The target is a putative restriction endonuclease domain-containing protein from Bacillota.

Target sequence: MYPAPFSVNLDADDENWVEPDISVICDKTKLTDKGCKGAPDFVIEIASPSSRKMDYSTKNALYSNAGVREYWIVDTEKERTTVYRYEEDAAPVIYLFNQEIMIGIYGDLTITIADLLD

Starting antibody Fv, numbered sequentially along each chain: VH: QVQLQQSGPRLVRPSQTLSLTCAISGDSISRFYLFWSWIRQSPSRGLEWLGRTFLTRPWVNDYAVSVKSRITVNPDTSRNQFTLQLNSVTPEDTALYYCARPSPGGIYPGPDFAYWGQGTLVTVSS VL: QSALTQPASVSGSPGQSITISCTGTSSDVRYLDDVSWYQQHPDKAPKVLLYEVDKRPSGVSSRFSGSKSGNTASLTISGLQAEDQADYHCSSLLNPTTVVFGGGTKLTVL

Structure prediction before any mutation:
Amino acid sequence: MYPAPFSVNLDADDENWVEPDISVICDKTKLTDKGCKGAPDFVIEIASPSSRKMDYSTKNALYSNAGVREYWIVDTEKERTTVYRYEEDAAPVIYLFNQEIMIGIYGDLTITIADLLD
Amino acid sequence: QVQLQQSGPRLVRPSQTLSLTCAISGDSISRFYLFWSWIRQSPSRGLEWLGRTFLTRPWVNDYAVSVKSRITVNPDTSRNQFTLQLNSVTPEDTALYYCARPSPGGIYPGPDFAYWGQGTLVTVSS
Amino acid sequence: QSALTQPASVSGSPGQSITISCTGTSSDVRYLDDVSWYQQHPDKAPKVLLYEVDKRPSGVSSRFSGSKSGNTASLTISGLQAEDQADYHCSSLLNPTTVVFGGGTKLTVL
């Protein structure tokens, strides 16, 4: 798990660099001394008023196209998490902060956002 | 400038299939997680959301429970359009049909339909 | 019946303020933070007035404002004008995959 600042070269081509708020990388061969070369498995963005539109639109498409498997948008102002499980052929699911969210790529791990905010 | 142009028959016989087309200009149907929807309006039911199609890795559909057994919404990427098919229609399906798209921000889940087609009044009658 | 209930009609005089309610009728209407409001004149498609409860698209008058309290969202129109006479609709999510509209409210400006 890699919090920002952590640079990710989404297409492994030096053309598409991003700094996700949290990145989870299962394949350690993607790790470089400058960050990640290729898509992380799981990305979490923490939305702010200034970033919210980009998180839901531009970054969503960018992560999906690059092969990210799961993408969460944690909106602390609206107190909700929007979960995109890109391989599930479904609309994303919205969770309240007090609900357990299963991390789809792991199958048996859950996070409750309220527990992390103290 | 985004425009949605509807076409299709205005009279359909009971038990037949209602079929409408929504052609898109000024935008691409293939934008990820942009929800292309069909909505109808009748005096007895008001506005009724019927369903949507949107692109993830595959194309995905969500349908209202009331029509789920009879409805299909299909994208046509080569023509930049999407269609509504509603099978086994009855006179209760008589309504003004709209296609619609949410605002450019694509905010999930997108109940903020900012762009509407011109509407097609479909009458189901023998 | 719709999961969102609106009054069938409301009326007001020019210059007055009026409020149209949109109330969840099911315990599953927890997504009222995504409520949108539409104005519809006769023979026209609906036009979005507000989204996300209280956000106004560019070009929509500041006379239109929104709020939410508990299980009820509200559209307030201040300084009523004759051209405000129209049908008004709310929409929200019933669940993550399903959009629902209220029954609609006919506003008469007297």

Nothing here has been measured: the structures and the effects on binding are all computer predictions.

## Round 1: light-chain L93T and P96W

Both mutations are in CDR-L3, where L93 grazes target I94 and P96 rests on target V93, in a strand. Relative to the starting design, the variant is predicted to bind worse. It has no reliable pose, so its contacts are unknown. Swapping a loop-stiffening proline for bulky tryptophan could spoil the fit, but L93T may contribute too.

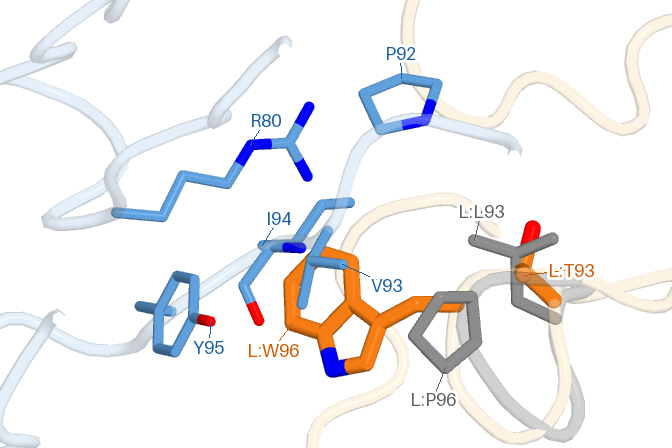
Light-chain L93T and P96W, with old side chains in gray, new ones in orange, and target residues including V93 and I94 in blue. Only one of the repeated predictions is pictured each time, with dashes for its possible hydrogen bonds; the text goes by what most predictions agree on, which may be fewer bonds.

## Round 2: heavy-chain Y33F and Y108L

Y33 in CDR-H1 packs against target Y84, Y86 and P92, and Y108 in CDR-H3 also meets P92. With these mutations, the binder likely ranks below the start. The model cannot place it confidently. Either the missing hydroxyl at 33 or the missing phenol ring at 108 could be responsible.

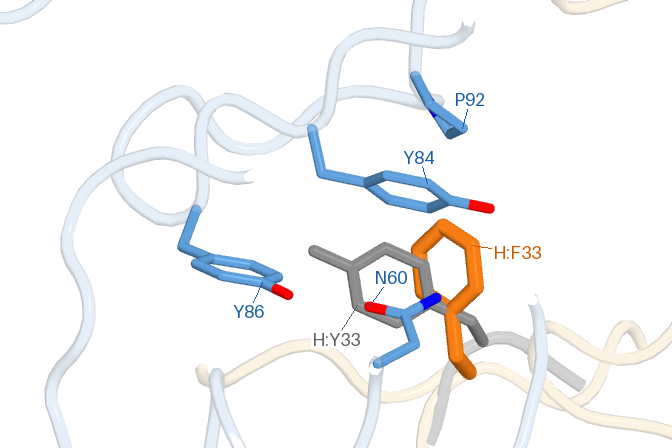
Heavy-chain Y33F beside target N60, Y84, Y86 and P92.

## Round 3: heavy-chain Y108H

Here the tyrosine lying against target P92 changes alone. Checked in silico, Y108H looks like a downgrade. There is no dependable pose to inspect, but histidine's smaller, more polar ring may be a poor substitute for tyrosine's broad packing surface.

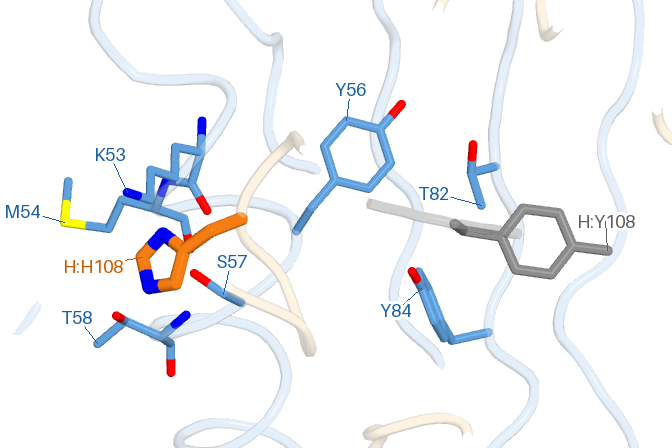
Heavy-chain Y108H with target residues including K53, M54, Y56 and Y84.

## Round 4: heavy-chain Y108N

The same tyrosine on target P92 now becomes a short amide. The predicted verdict on Y108N is reduced binding. Placement is again uncertain. Together with histidine, this suggests that the position needs a large side chain with plenty of nonpolar surface.

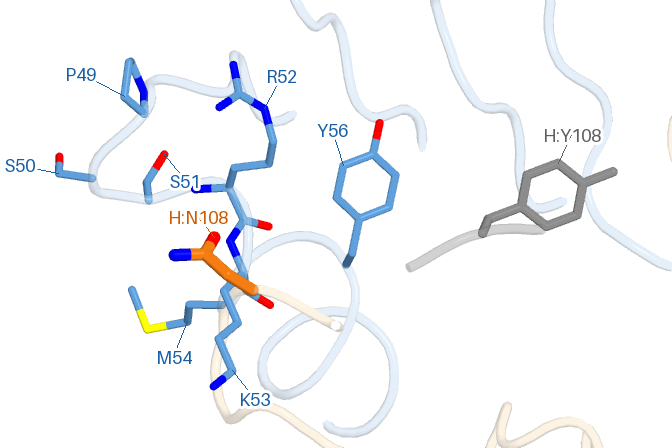
Heavy-chain Y108N with target residues including R52, K53, M54 and Y56.

## Round 5: heavy-chain F32S and V60K

F32 in CDR-H1 touches A61 on a target helix, while V60 in CDR-H2 lies against target D89. If we introduce both mutations, we can expect looser binding. No trustworthy pose emerges. Lysine near an aspartate sounds attractive, but any such benefit apparently fails to cover the cost of replacing two hydrophobic side chains.

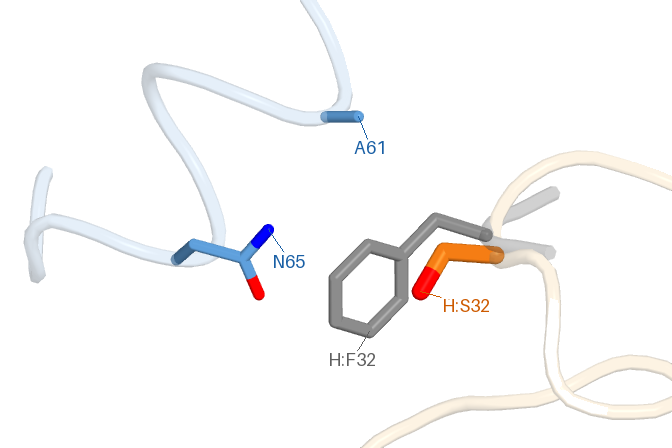
Heavy-chain F32S near target A61 and N65.

## Round 6: heavy-chain F54M and light-chain R30L

F54 in CDR-H2 covers target A90 and A91, and R30 in CDR-L1 just reaches target Q99. Our model suggests that this pair hinders recognition of the target, and it leaves the binding geometry unresolved. Flexible methionine may cover the alanines less well than a flat ring, though losing the arginine could matter as much.

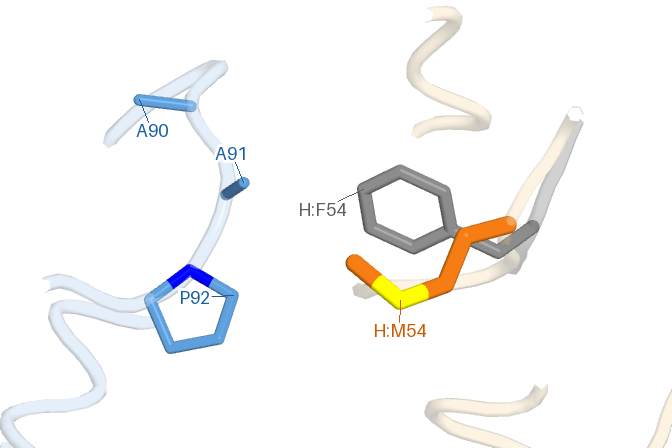
Heavy-chain F54M beside target A90, A91 and P92.

## Round 7: heavy-chain F32R and light-chain Y31A

Heavy-chain F32 sits on target A61, whereas Y31 in CDR-L1 has no consistent target partner. Relative to the start, this variant is predicted to bind more weakly. Its contacts cannot be read with confidence. Arginine may suit the small hydrophobic contact poorly, or the tyrosine may help shape its own loop.

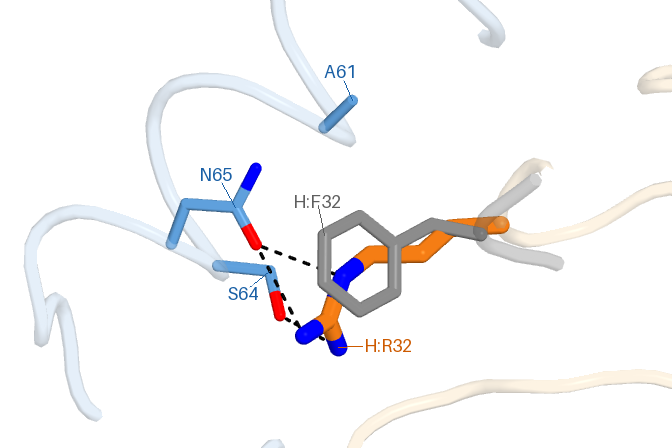
Heavy-chain F32R near target A61, S64 and N65.

## Round 8: heavy-chain Y33H and Y108F

These mutations keep a ring at both positions, where Y33 meets target Y84, Y86 and P92, and Y108 shares P92. With both, the binder likely ranks below the start. No clear pose is found. Simply having two aromatic rings seems insufficient, although we cannot tell which replacement is costly.

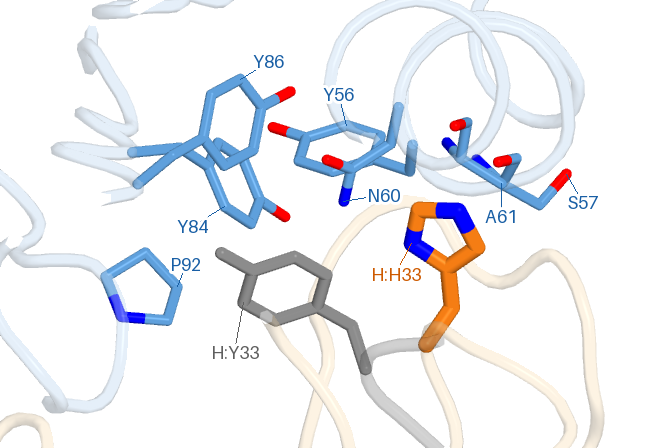
Heavy-chain Y33H among target residues including Y84, Y86 and P92.

## Round 9: heavy-chain Y33N and V60S

Small polar residues replace Y33, on the target's Y84, Y86 and P92 patch, and V60, against target D89. Checked computationally, the pair looks like a step down. The pose is uncertain, but lost packing at either site is a plausible cause. The start remains the best design so far.

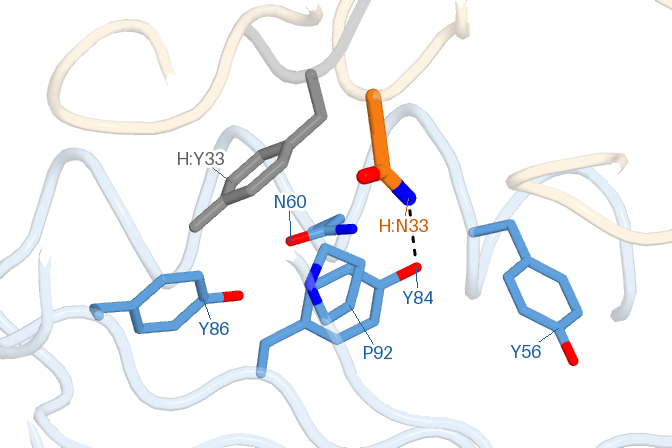
Heavy-chain Y33N with target Y56, N60, Y84, Y86 and P92.

## Round 10: heavy-chain G106A and light-chain Y31H

G106 in CDR-H3 brushes target Y56, and light-chain Y31 makes no lasting contact. The computed verdict is essentially unchanged binding, so neither mutation is kept. Light-chain H31 now packs against target L96, while heavy-chain A106 has no steady partner. Elsewhere, light-chain D34 loses its salt bridge to target R80. These changes may cancel, or each may matter little.

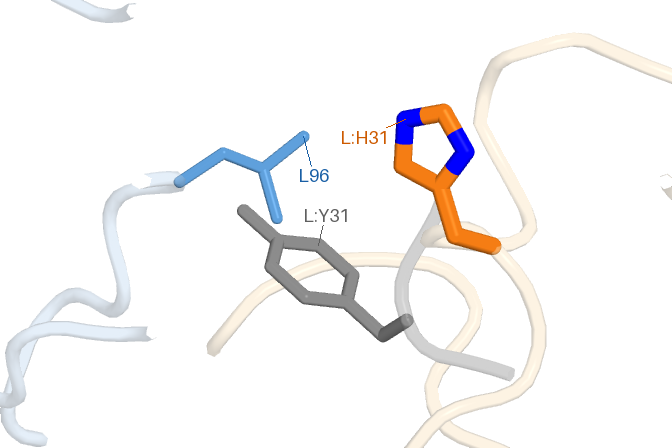
Light-chain Y31H beside target L96.

## Round 11: light-chain D34L

This CDR-L1 mutation removes the aspartate that forms a salt bridge with target R80. If we introduce D34L, the prediction is tighter binding, making this the best design so far.

The leucine only skims target R80 and I94, but light-chain E52, already paired with target K78, gains a salt bridge to R80. The likely benefit is that R80 keeps an acidic partner while the hydrophobic I94 gets a nonpolar neighbor. A salt bridge can be expendable when another residue is placed to take it over.

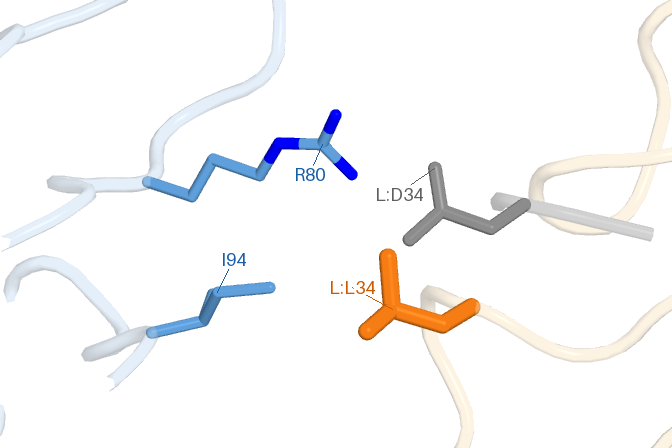
Light-chain D34L beside target R80 and I94.

## Round 12: heavy-chain R57K and P58R

In the design carrying light-chain D34L, R57 of CDR-H2 hydrogen-bonds to the backbone of target Y86 and forms a salt bridge with target D89. Heavy-chain P58 also rests against D89. Our model suggests that the two mutations enhance recognition of the target, and both are carried forward.

The new R58 both packs against D89 and pairs with its charge, while K57 only lightly touches target S64 and D89. Light-chain L34 also settles onto target I94. Position 58 may be the better place from which to offer D89 an arginine, but neither mutation is tested alone.

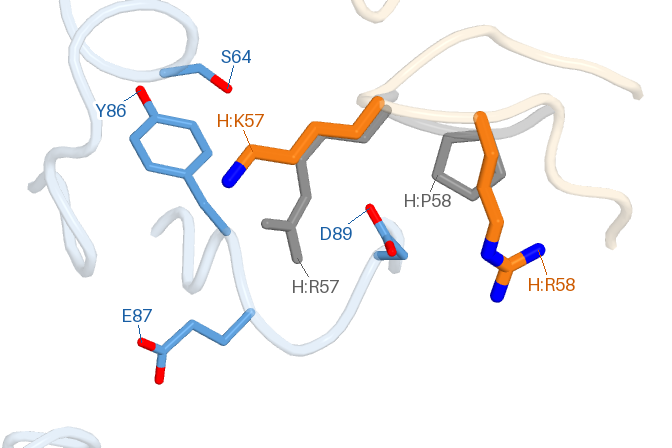
Heavy-chain R57K and P58R with target S64, Y86, E87 and D89.

## Round 13: heavy-chain K57S and Y108L

K57 has only glancing contact with target S64 and D89, and Y108 now lies against target Y56 in a helix. Relative to the best design so far, the variant is predicted to bind far worse, and both mutations are dropped. No convincing pose remains. The earlier losses at 108 make removal of the tyrosine the leading suspect, though K57S also takes away a positive charge near D89.

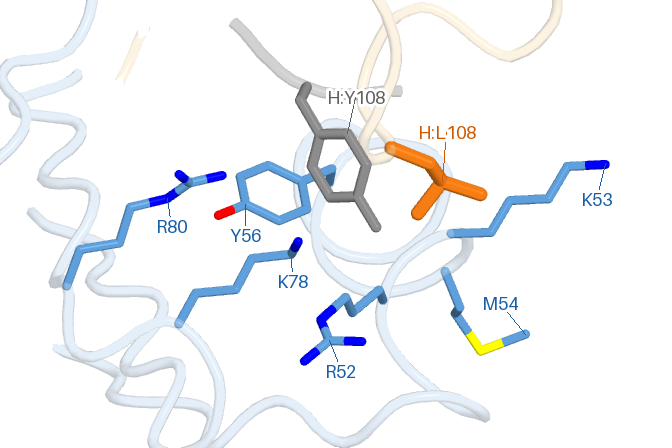
Heavy-chain Y108L with target residues including K53, M54 and Y56.

## Round 14: light-chain K55E

K55 in CDR-L2 sits close to target K78, another positive charge. With K55E, the binder likely ranks above the best design so far, and the mutation is kept.

E55 forms a salt bridge with K78, and the backbone of heavy-chain K57 gains a hydrogen bond to target D89. The simplest reading is that charge reversal turns repulsion into attraction, with light-chain E52 and E55 now presenting an acidic surface to the target's basic patch.

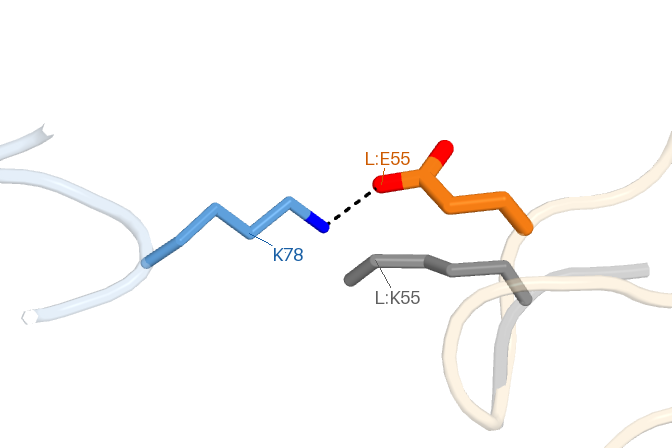
Light-chain K55E beside target K78.

## Round 15: heavy-chain F32S

In the current design, F32 nestles against target N60, A61, S64 and Y86. Checked in silico, F32S alone looks like a downgrade, so phenylalanine stays. Serine makes no persistent contact, and neighboring heavy-chain Y33 loses its hydrogen bond to the backbone of target A90. The ring probably both covers this helical surface and helps hold Y33 in position.

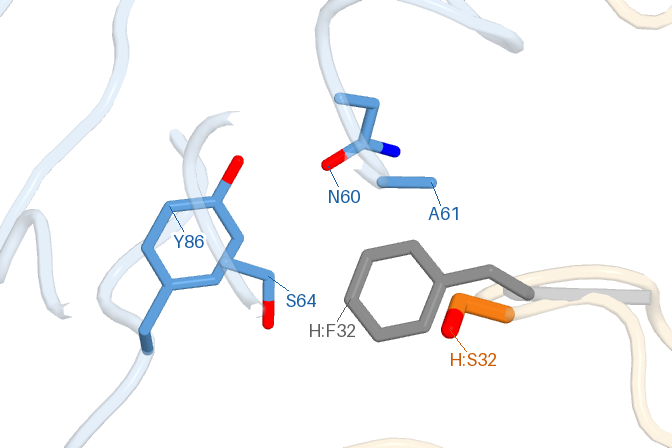
Heavy-chain F32S with target N60, A61, S64 and Y86.

## Round 16: heavy-chain I107W

I107 in CDR-H3 leans on target Y56. The predicted verdict on I107W is about the same binding, so isoleucine stays. Tryptophan retains the Y56 contact and also reaches target K53. There appears to be room for it, but the contacts do not explain why the extra packing brings no gain.

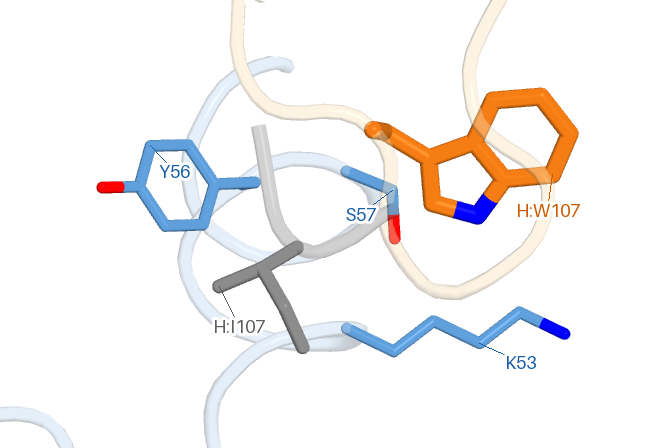
Heavy-chain I107W beside target K53, Y56 and S57.

## The resulting design and what the target wants

The best design overall carries light-chain D34L and K55E with heavy-chain R57K and P58R. It is predicted to bind far better than the start, with a confidently modelled interface.

Final sequence: VH: QVQLQQSGPRLVRPSQTLSLTCAISGDSISRFYLFWSWIRQSPSRGLEWLGRTFLTKRWVNDYAVSVKSRITVNPDTSRNQFTLQLNSVTPEDTALYYCARPSPGGIYPGPDFAYWGQGTLVTVSS VL: QSALTQPASVSGSPGQSITISCTGTSSDVRYLDLVSWYQQHPDKAPKVLLYEVDERPSGVSSRFSGSKSGNTASLTISGLQAEDQADYHCSSLLNPTTVVFGGGTKLTVL

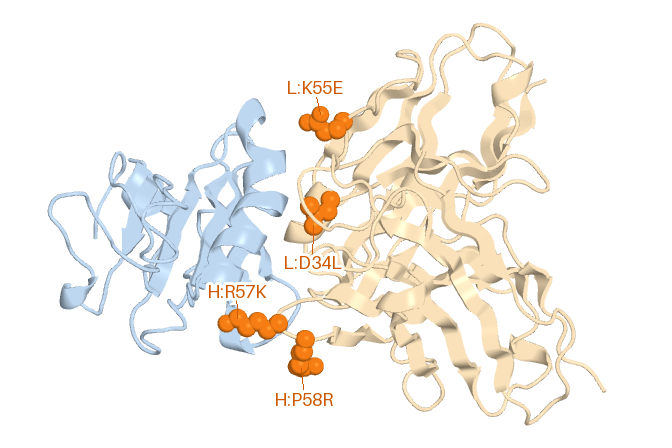
The whole final complex, with the target in pale blue, the binder in pale orange, and side chains that differ from the start as orange spheres.

The predictions favor an aromatic core on the heavy chain: F32 against target N60, A61, S64 and Y86; Y33 against target Y84, Y86, A90 and P92; F54 over target A90 and A91; and Y108 on target Y56. Single mutations support F32 and Y108, while the case for Y33 and F54 rests on contacts and paired mutations. Heavy-chain 107 accepts either isoleucine or tryptophan.

Around that core, they favor complementary charges: heavy-chain R58 for target D89, and light-chain E52 and E55 for the target's K78 and R80 patch. The target strand bearing V93 and I94 appears to suit nonpolar partners, here light-chain P96 and L34. The predictions argue against smaller or more polar replacements for the core aromatics, and against a positive charge facing target K78.